Designing a minibinder for a Variovorax acyl-CoA thioesterase

The target is an acyl-CoA thioesterase from Variovorax boronicumulans.

Target sequence: MISSMETSDINQFNFTYRRNLELNFRDFDSFQHVNNGVYFLWFENARVNLSMEVLQIFKASALPITMANIGCQFLCPIKIGDCVWIEAGISKVSEKSFELTYRVHEKLNGLCAVGTSIQVYFDHQTGRSSIFPTEVKNQLLHHSALKKRIK

Starting binder: MKNRGYKEEVHMNFAPDEKEARKYAKDSFEKYKKKGSDVRARVFKLDNPFGEFSYVVITRAVKRR

Backbone model:
């Protein structure tokens, strides 16, 4: 059952990326909960895949971005056998950077983690950051998860 | 099964030099302290710099109930 509460929880964002998450026995700590570090690995995978899709770049090493920060708010532990998925989307676009927001959901307990990361436009050839080329910024804005329903 | 009655956050913020890193660590510590959290913000030099970053600030904040 999809409740209106879940819809209202993400009402300001239209997440463009969703994947079920596999839980491996190596992911759990001695308390049988998913290790905090594993969440960051889930975020990394979502960030790379979403960025490749949005920017139409088909090789992760060719992405013209570098990560300036990443964080996670841990709300509810995830246990063996849980049904878990991640949503991700572009939640803010600035002149030199964009923010991704991540949400990890568990079927019975709901929202279990919220993450954010900031990616900066980065030219790997020169080793320098800069403002986004206009075309790149437009691609990011076009796929922004922030709802723009105002007329 | 619900949470353990506490909220935990972990953040990693990359910085180009020690000055920027220490400023961020101070700001991060003050931010979470004002929210009533048990907070620790520590600066580390990266063994393998990337992008324009040579340092990372790791903030861990825990707030009960």
């Amino acid at each position: 059952m999809i409740s209106s509460m879940e819809t209202s929880d993400i009402n300001q964002f239209n997440f463009t990326y969703r994947r079920n998450l596999e839980l491996n026995f190596r992911d759990f700590d001695s308390f049988q909960h998913v290790n905090n570090g594993v969440y960051f690995l889930w975020f990394e995978n979502a960030r790379v895949n979403l960025s490749m899709e949005v920017l139409q770049i088909f090789k992760a090493s060719a992405l013209p971005i570098t990560m300036a920060n990443i964080g996670c708010q841990f709300l509810c532990p995830i246990k063996i056998g849980d049904c878990v998925w991640i949503e991700a989307g572009i939640s803010k676009v600035s002149e030199k950077s964009f923010e991704l927001t991540y949400r990890v959901h568990e079927k019975l307990n709901g929202l279990c983690a919220v993450g954010t990361s900031i990616q900066v436009y980065f030219d790997h050839q020169t080793g320098r950051s800069s403002i986004f080329p206009t075309e790149v910024k437009n691609q990011l804005l076009h796929h922004s998860a922030l709802k723009k329903r105002i007329k | 099964m619900k949470n353990r009655g506490y909220k935990e956050e972990v953040h990693m913020n990359f910085a180009p030099d020690e000055k920027e890193a220490r400023k961020y660590a101070k700001d991060s510590f003050e931010k979470y302290k004002k929210k009533g959290s048990d907070v620790r913000a520590r600066v580390f030099k990266l063994d393998n710099p990337f992008g324009e970053f040579s340092y990372v600030v790791i903030t861990r904040a825990v707030k009960r109930r």

Every structure and binding outcome described here is a computational prediction, not a measurement.

1. What does Glu8→Phe + Glu9→Lys do to the starting binder, our first baseline? Prediction: a large loss. Both residues lie in the binder's first strand. Phe8 keeps the backbone pairing with target Phe74, but its ring can only rest against target Asn36, where glutamate made a hydrogen bond. Lys9 still meets target Gln73, while binder Asn13 loses touch with target Asn69. The missing hydrogen bond or the charge reversal could be responsible.

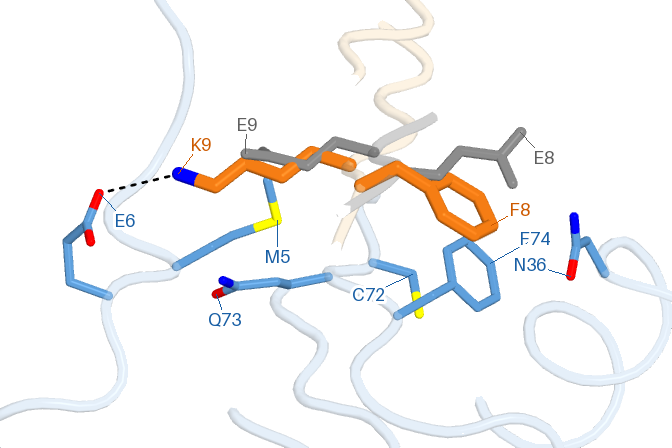
Glu8→Phe + Glu9→Lys near target Asn36, Gln73 and Phe74, with old side chains in gray, new ones in orange and target residues in blue. In every panel, a dashed line is a polar contact in that particular model; only those that persist from model to model count as bonds in the text.

2. How does Phe14→Val fare, farther along that strand? Prediction: a far poorer binder. Phenylalanine spreads across target Met67, Ala68 and Asn69, whereas valine reaches only Ala68, though the backbone bond there survives. Binder Glu52 and Phe53 also lose contacts, and a new hydrogen bond from binder Asn13 to target Asn69 does not compensate. Valine appears too small for this surface.

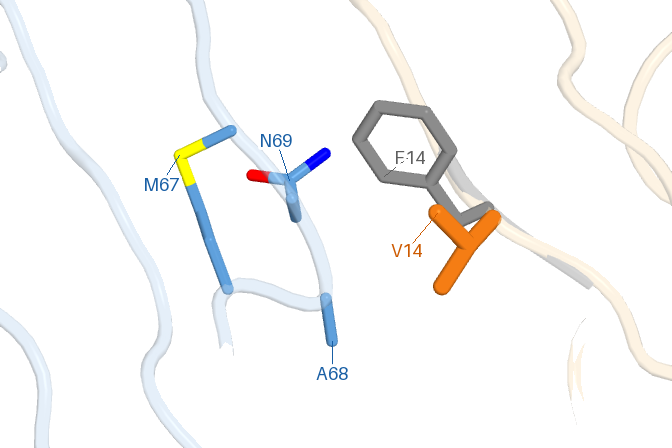
Phe14→Val beside target Met67, Ala68 and Asn69.

3. What about Glu52→Tyr, in a binder loop? Prediction: no real change, so the baseline stays. Glutamate hydrogen-bonds to the side chain and backbone of target Ser129. Tyrosine gives up those bonds and lies against Ser129 and target Phe122, apparently an even trade of polar for nonpolar contact.

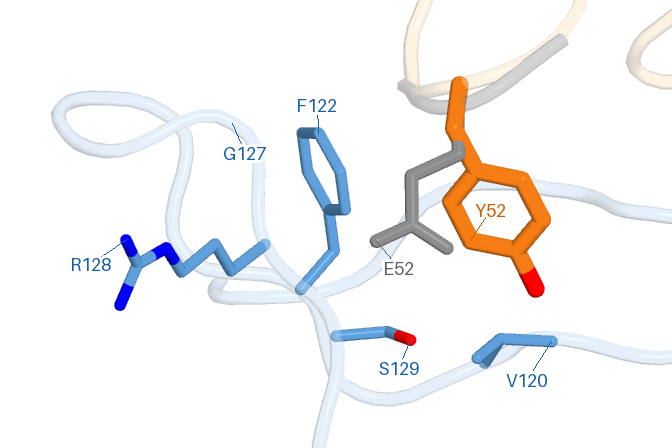
Glu52→Tyr near target Phe122 and Ser129.

4. Where does Lys31→Phe + Glu52→Pro lead? Prediction: a gain, making this variant the baseline. Lys31, in the binder's first helix, has no lasting contact with the target, but phenylalanine settles against target Ile2. Pro52 exchanges the hydrogen bonds to target Ser129 for contact with target Phe122. Both mutations bring nonpolar surfaces together, a plausible source of the gain, though their shares cannot be separated.

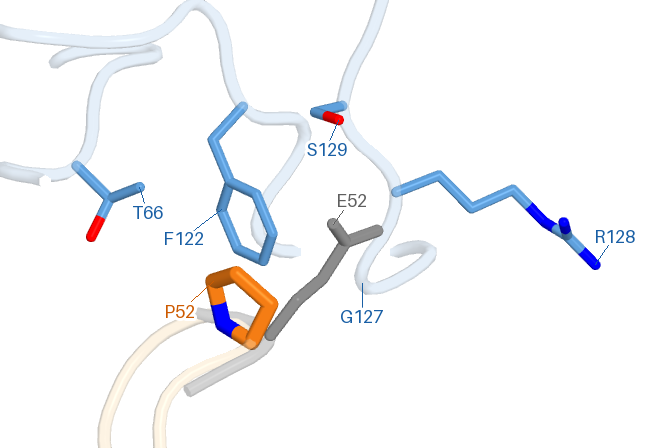
Glu52→Pro near target Thr66, Phe122 and Ser129.

5. Does Met12→Phe make a difference? Prediction: it performs about as well as the baseline and is not adopted. Either side chain at this strand position nestles against target Phe40 and Ile70, with the backbone bonded to Ile70. The hydrophobic patch seems to accept a flexible chain or an aromatic ring equally.

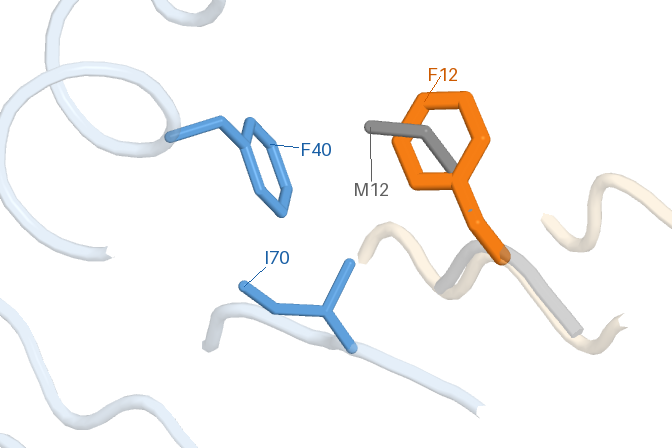
Met12→Phe beside target Phe40 and Ile70.

6. What happens with Phe50→Leu? Prediction: neither gain nor loss, and the baseline stands. The loop's phenylalanine only grazes target Thr66 and Met67, while leucine sits more firmly against Met67. Exchanging hydrophobic groups at this marginal contact seems to matter little.

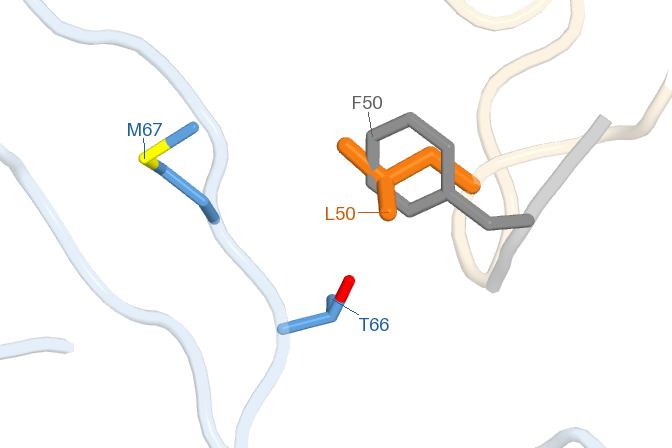
Phe50→Leu near target Thr66 and Met67.

7. How does Phe31→Val + Gly51→Ser compare? Prediction: it underperforms in silico. The shorter valine scarcely reaches target Ile2. In the binder loop, Gly51 brushes target Thr66 and Phe122, but serine holds no consistent contact. The result fits a useful role for the large ring at 31, although losing glycine's backbone freedom could also be costly.

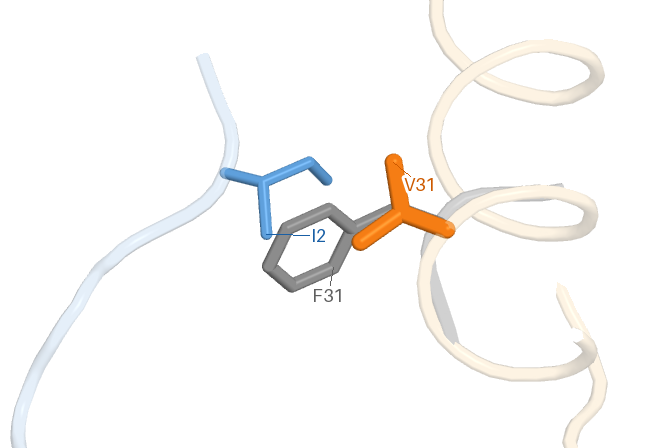
Phe31→Val beside target Ile2.

8. What comes of Glu9→Met + Lys35→Met? Prediction: a poorer binder. Met9 keeps the contact with target Gln73 and adds target Met5. Position 35, in the binder's first helix, only skims target Glu6 before and after. The binder also shifts on the target, and the local contacts do not explain the loss.

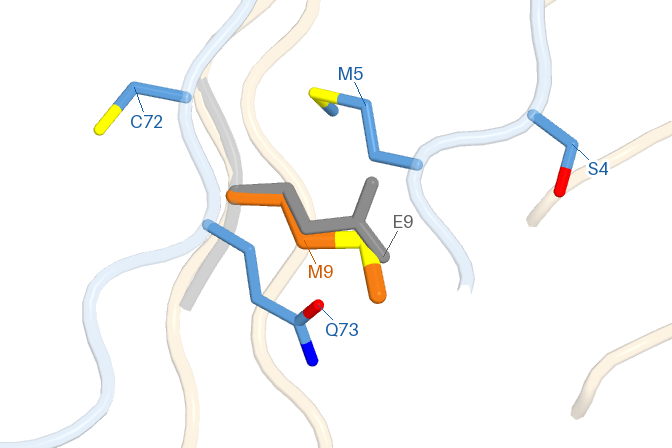
Glu9→Met near target Met5 and Gln73.

9. What is the effect of Arg4→Met + Phe14→Met? Prediction: a loss. Met4, in a binder loop, leans on target Leu75, which arginine only brushed, and binder Phe50 gains contact with target Met67. Met14, however, retains target Ala68 while losing Met67 and Asn69. This echoes valine at 14 and suggests the broad ring matters, although the paired mutation clouds the comparison.

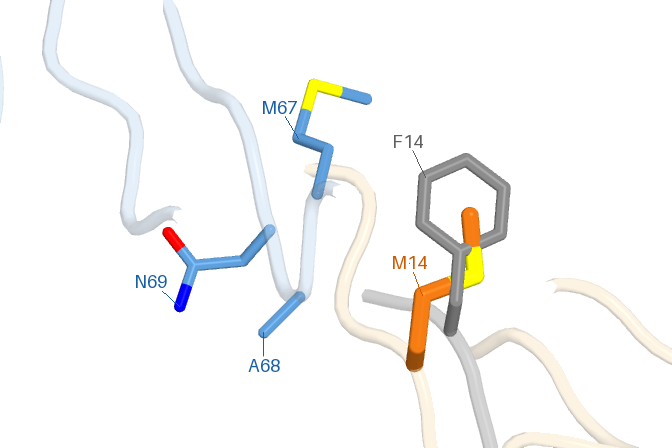
Phe14→Met beside target Met67, Ala68 and Asn69.

10. How does the binder respond to Glu8→Ile + Pro52→Glu? Prediction: the variant underperforms the baseline in silico. Ile8 stays paired with target Phe74 but cannot hydrogen-bond to target Asn36. Glu52 recovers its bonds to target Ser129 and touches target Arg128, at the expense of the Phe122 contact. Either mutation could be costly, though both nonpolar replacements of Glu8 have now appeared in losing variants.

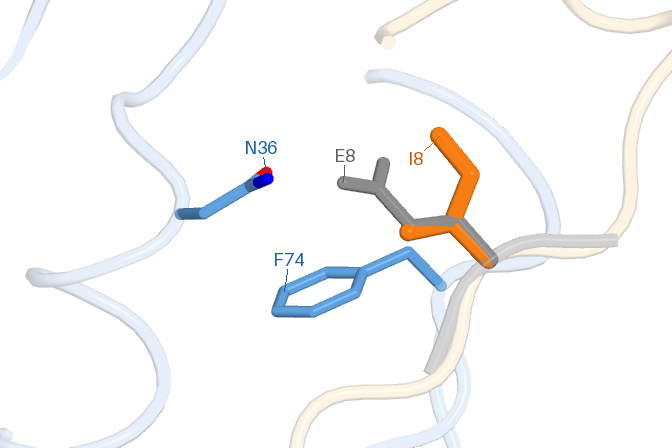
Glu8→Ile near target Asn36 and Phe74.

11. What follows from Glu9→Tyr + Met12→Asn? Prediction: a large loss. The variant has no reliably modelled position on the target, so its contacts cannot be read. In the baseline, Glu9 meets target Gln73 and Met12 covers target Phe40 and Ile70. A small polar asparagine would probably suit that hydrophobic patch badly, but tyrosine may contribute too.

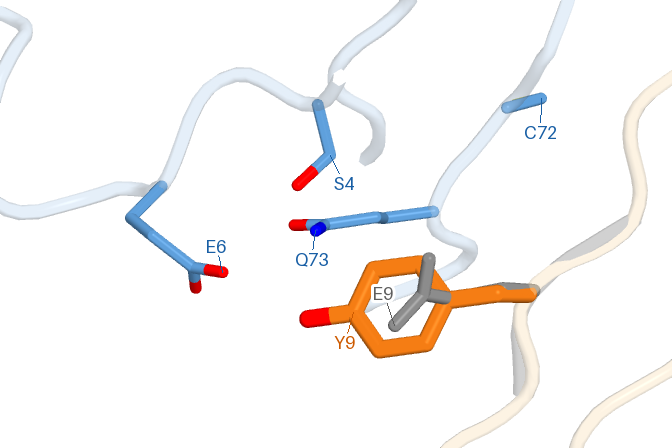
Glu9→Tyr near target Glu6 and Gln73, with the variant superimposed on the earlier design's pose.

12. What does Glu9→Arg do alone? Prediction: a poorer binder. Arginine keeps the contact with target Gln73, adds a hydrogen bond to it, touches target Met5 and forms a salt bridge with target Glu6. These favorable-looking contacts leave the loss unexplained, a reminder that extra interactions need not make a better design.

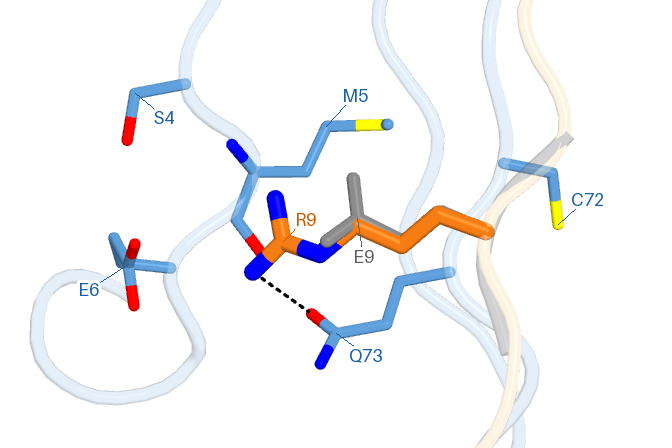
Glu9→Arg near target Met5, Glu6 and Gln73.

13. What does His11→Arg do alone? Prediction: it outperforms in silico and becomes the baseline. From the binder's first strand, histidine contacts just target Gly71. Arginine extends across target Ser3, Asn69, Ile70 and Gly71, hydrogen-bonding to Asn69, Thr116 and the backbone of Ser3. Binder Tyr24 also gains a hydrogen bond to Asn69, while binder Asn13 loses its packing there. Arginine's reach and hydrogen-bonding tip probably let it bridge the target's strands and N-terminal segment.

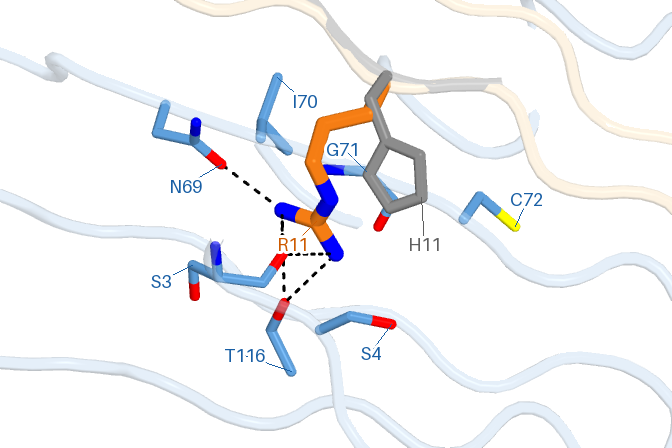
His11→Arg among target Ser3, Asn69, Gly71 and Thr116.

14. How does Glu9→Pro turn out? Prediction: a far poorer binder. In the current baseline, Glu9 hydrogen-bonds to target Ser4 and rests against target Gln73. The variant adopts a different pose, with proline only glancing off target Asn36 and Phe74. Proline lacks a backbone NH and restricts the chain's shape, so it probably disturbs the strand that pairs with the target.

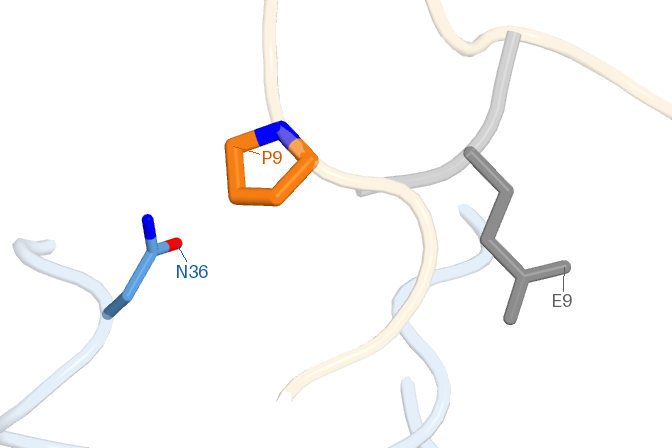
Glu9→Pro near target Asn36, with the old binder superimposed on the new pose.

15. Does Lys35→Leu change anything? Prediction: essentially level, so lysine stays. In this baseline, binder Lys35 forms a salt bridge with target Glu6, whereas leucine makes no persistent contact. The bridge seems to contribute little, as is common for charge pairs exposed to water.

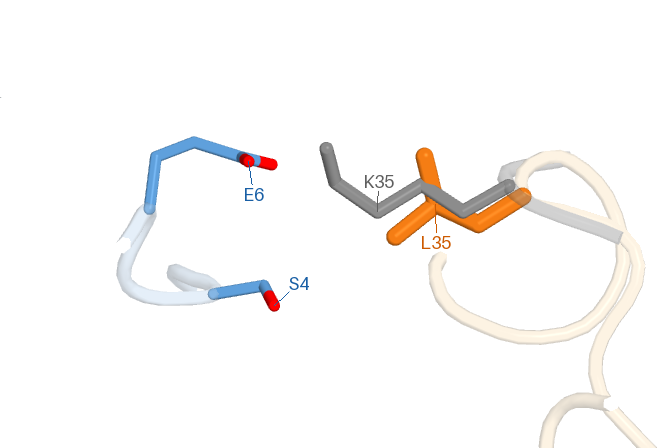
Lys35→Leu near target Ser4 and Glu6.

16. What results from Lys2→Asn + Arg11→Thr? Prediction: a loss. Binder loop position 2 gives up only a faint contact with target Asn109. Thr11 touches target Met5 and Gly71 but loses arginine's hydrogen bonds, and binder Tyr24 loses its bond to target Asn69. New contacts from binder Glu9, Met12 and Tyr24 do not make up the difference. Since arginine alone brought a predicted gain, its removal is the likelier cause.

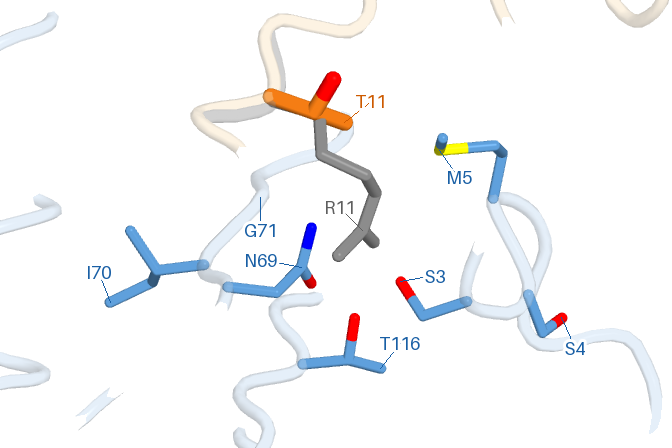
Arg11→Thr among target Ser3, Met5, Asn69, Gly71 and Thr116.

The best design is variant 13, which carries His11→Arg + Lys31→Phe + Glu52→Pro. It is a far better predicted binder than the start, with a confidently modelled interface.

Final binder: MKNRGYKEEVRMNFAPDEKEARKYAKDSFEFYKKKGSDVRARVFKLDNPFGPFSYVVITRAVKRR

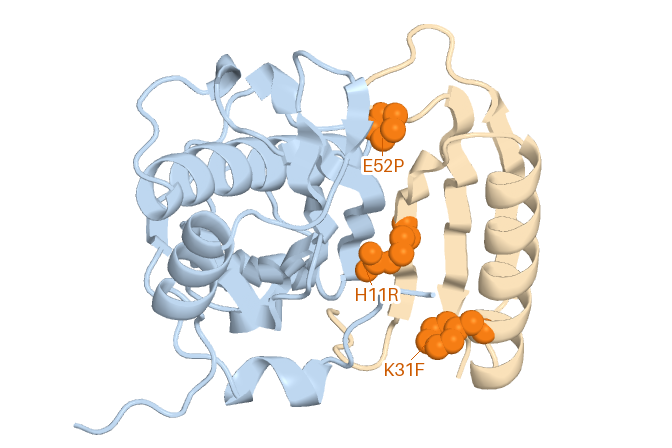
The final complex, with the target in pale blue, the binder in pale orange and side chains that differ from the start as orange spheres.

So what does this target want? The predictions favor a binder strand whose positions 8, 10, 12 and 14 pair through the backbone with target Phe74, Cys72, Ile70 and Ala68. Binder Val10 and either methionine or phenylalanine at 12 cover the hydrophobic patch around target Phe40. Position 14 does best with a broad aromatic ring over target Met67 and Ala68, and position 11 with a long hydrogen-bond donor, arginine, reaching target Ser3, Asn69 and Thr116.

Around that strand, the predictions favor binder Phe31 against target Ile2 together with binder Pro52 against target Phe122. Binder positions 35 and 50 tolerate leucine, without benefit.

The predictions argue against shrinking binder residues 11, 14 or 31, against proline at 9 and, less certainly, against a small polar residue at 12. They also favor keeping binder Glu8 and Glu9. Every variant replacing either is a poorer predicted binder, although Glu8 was never changed alone and its hydrogen bond to target Asn36 is absent from the final model.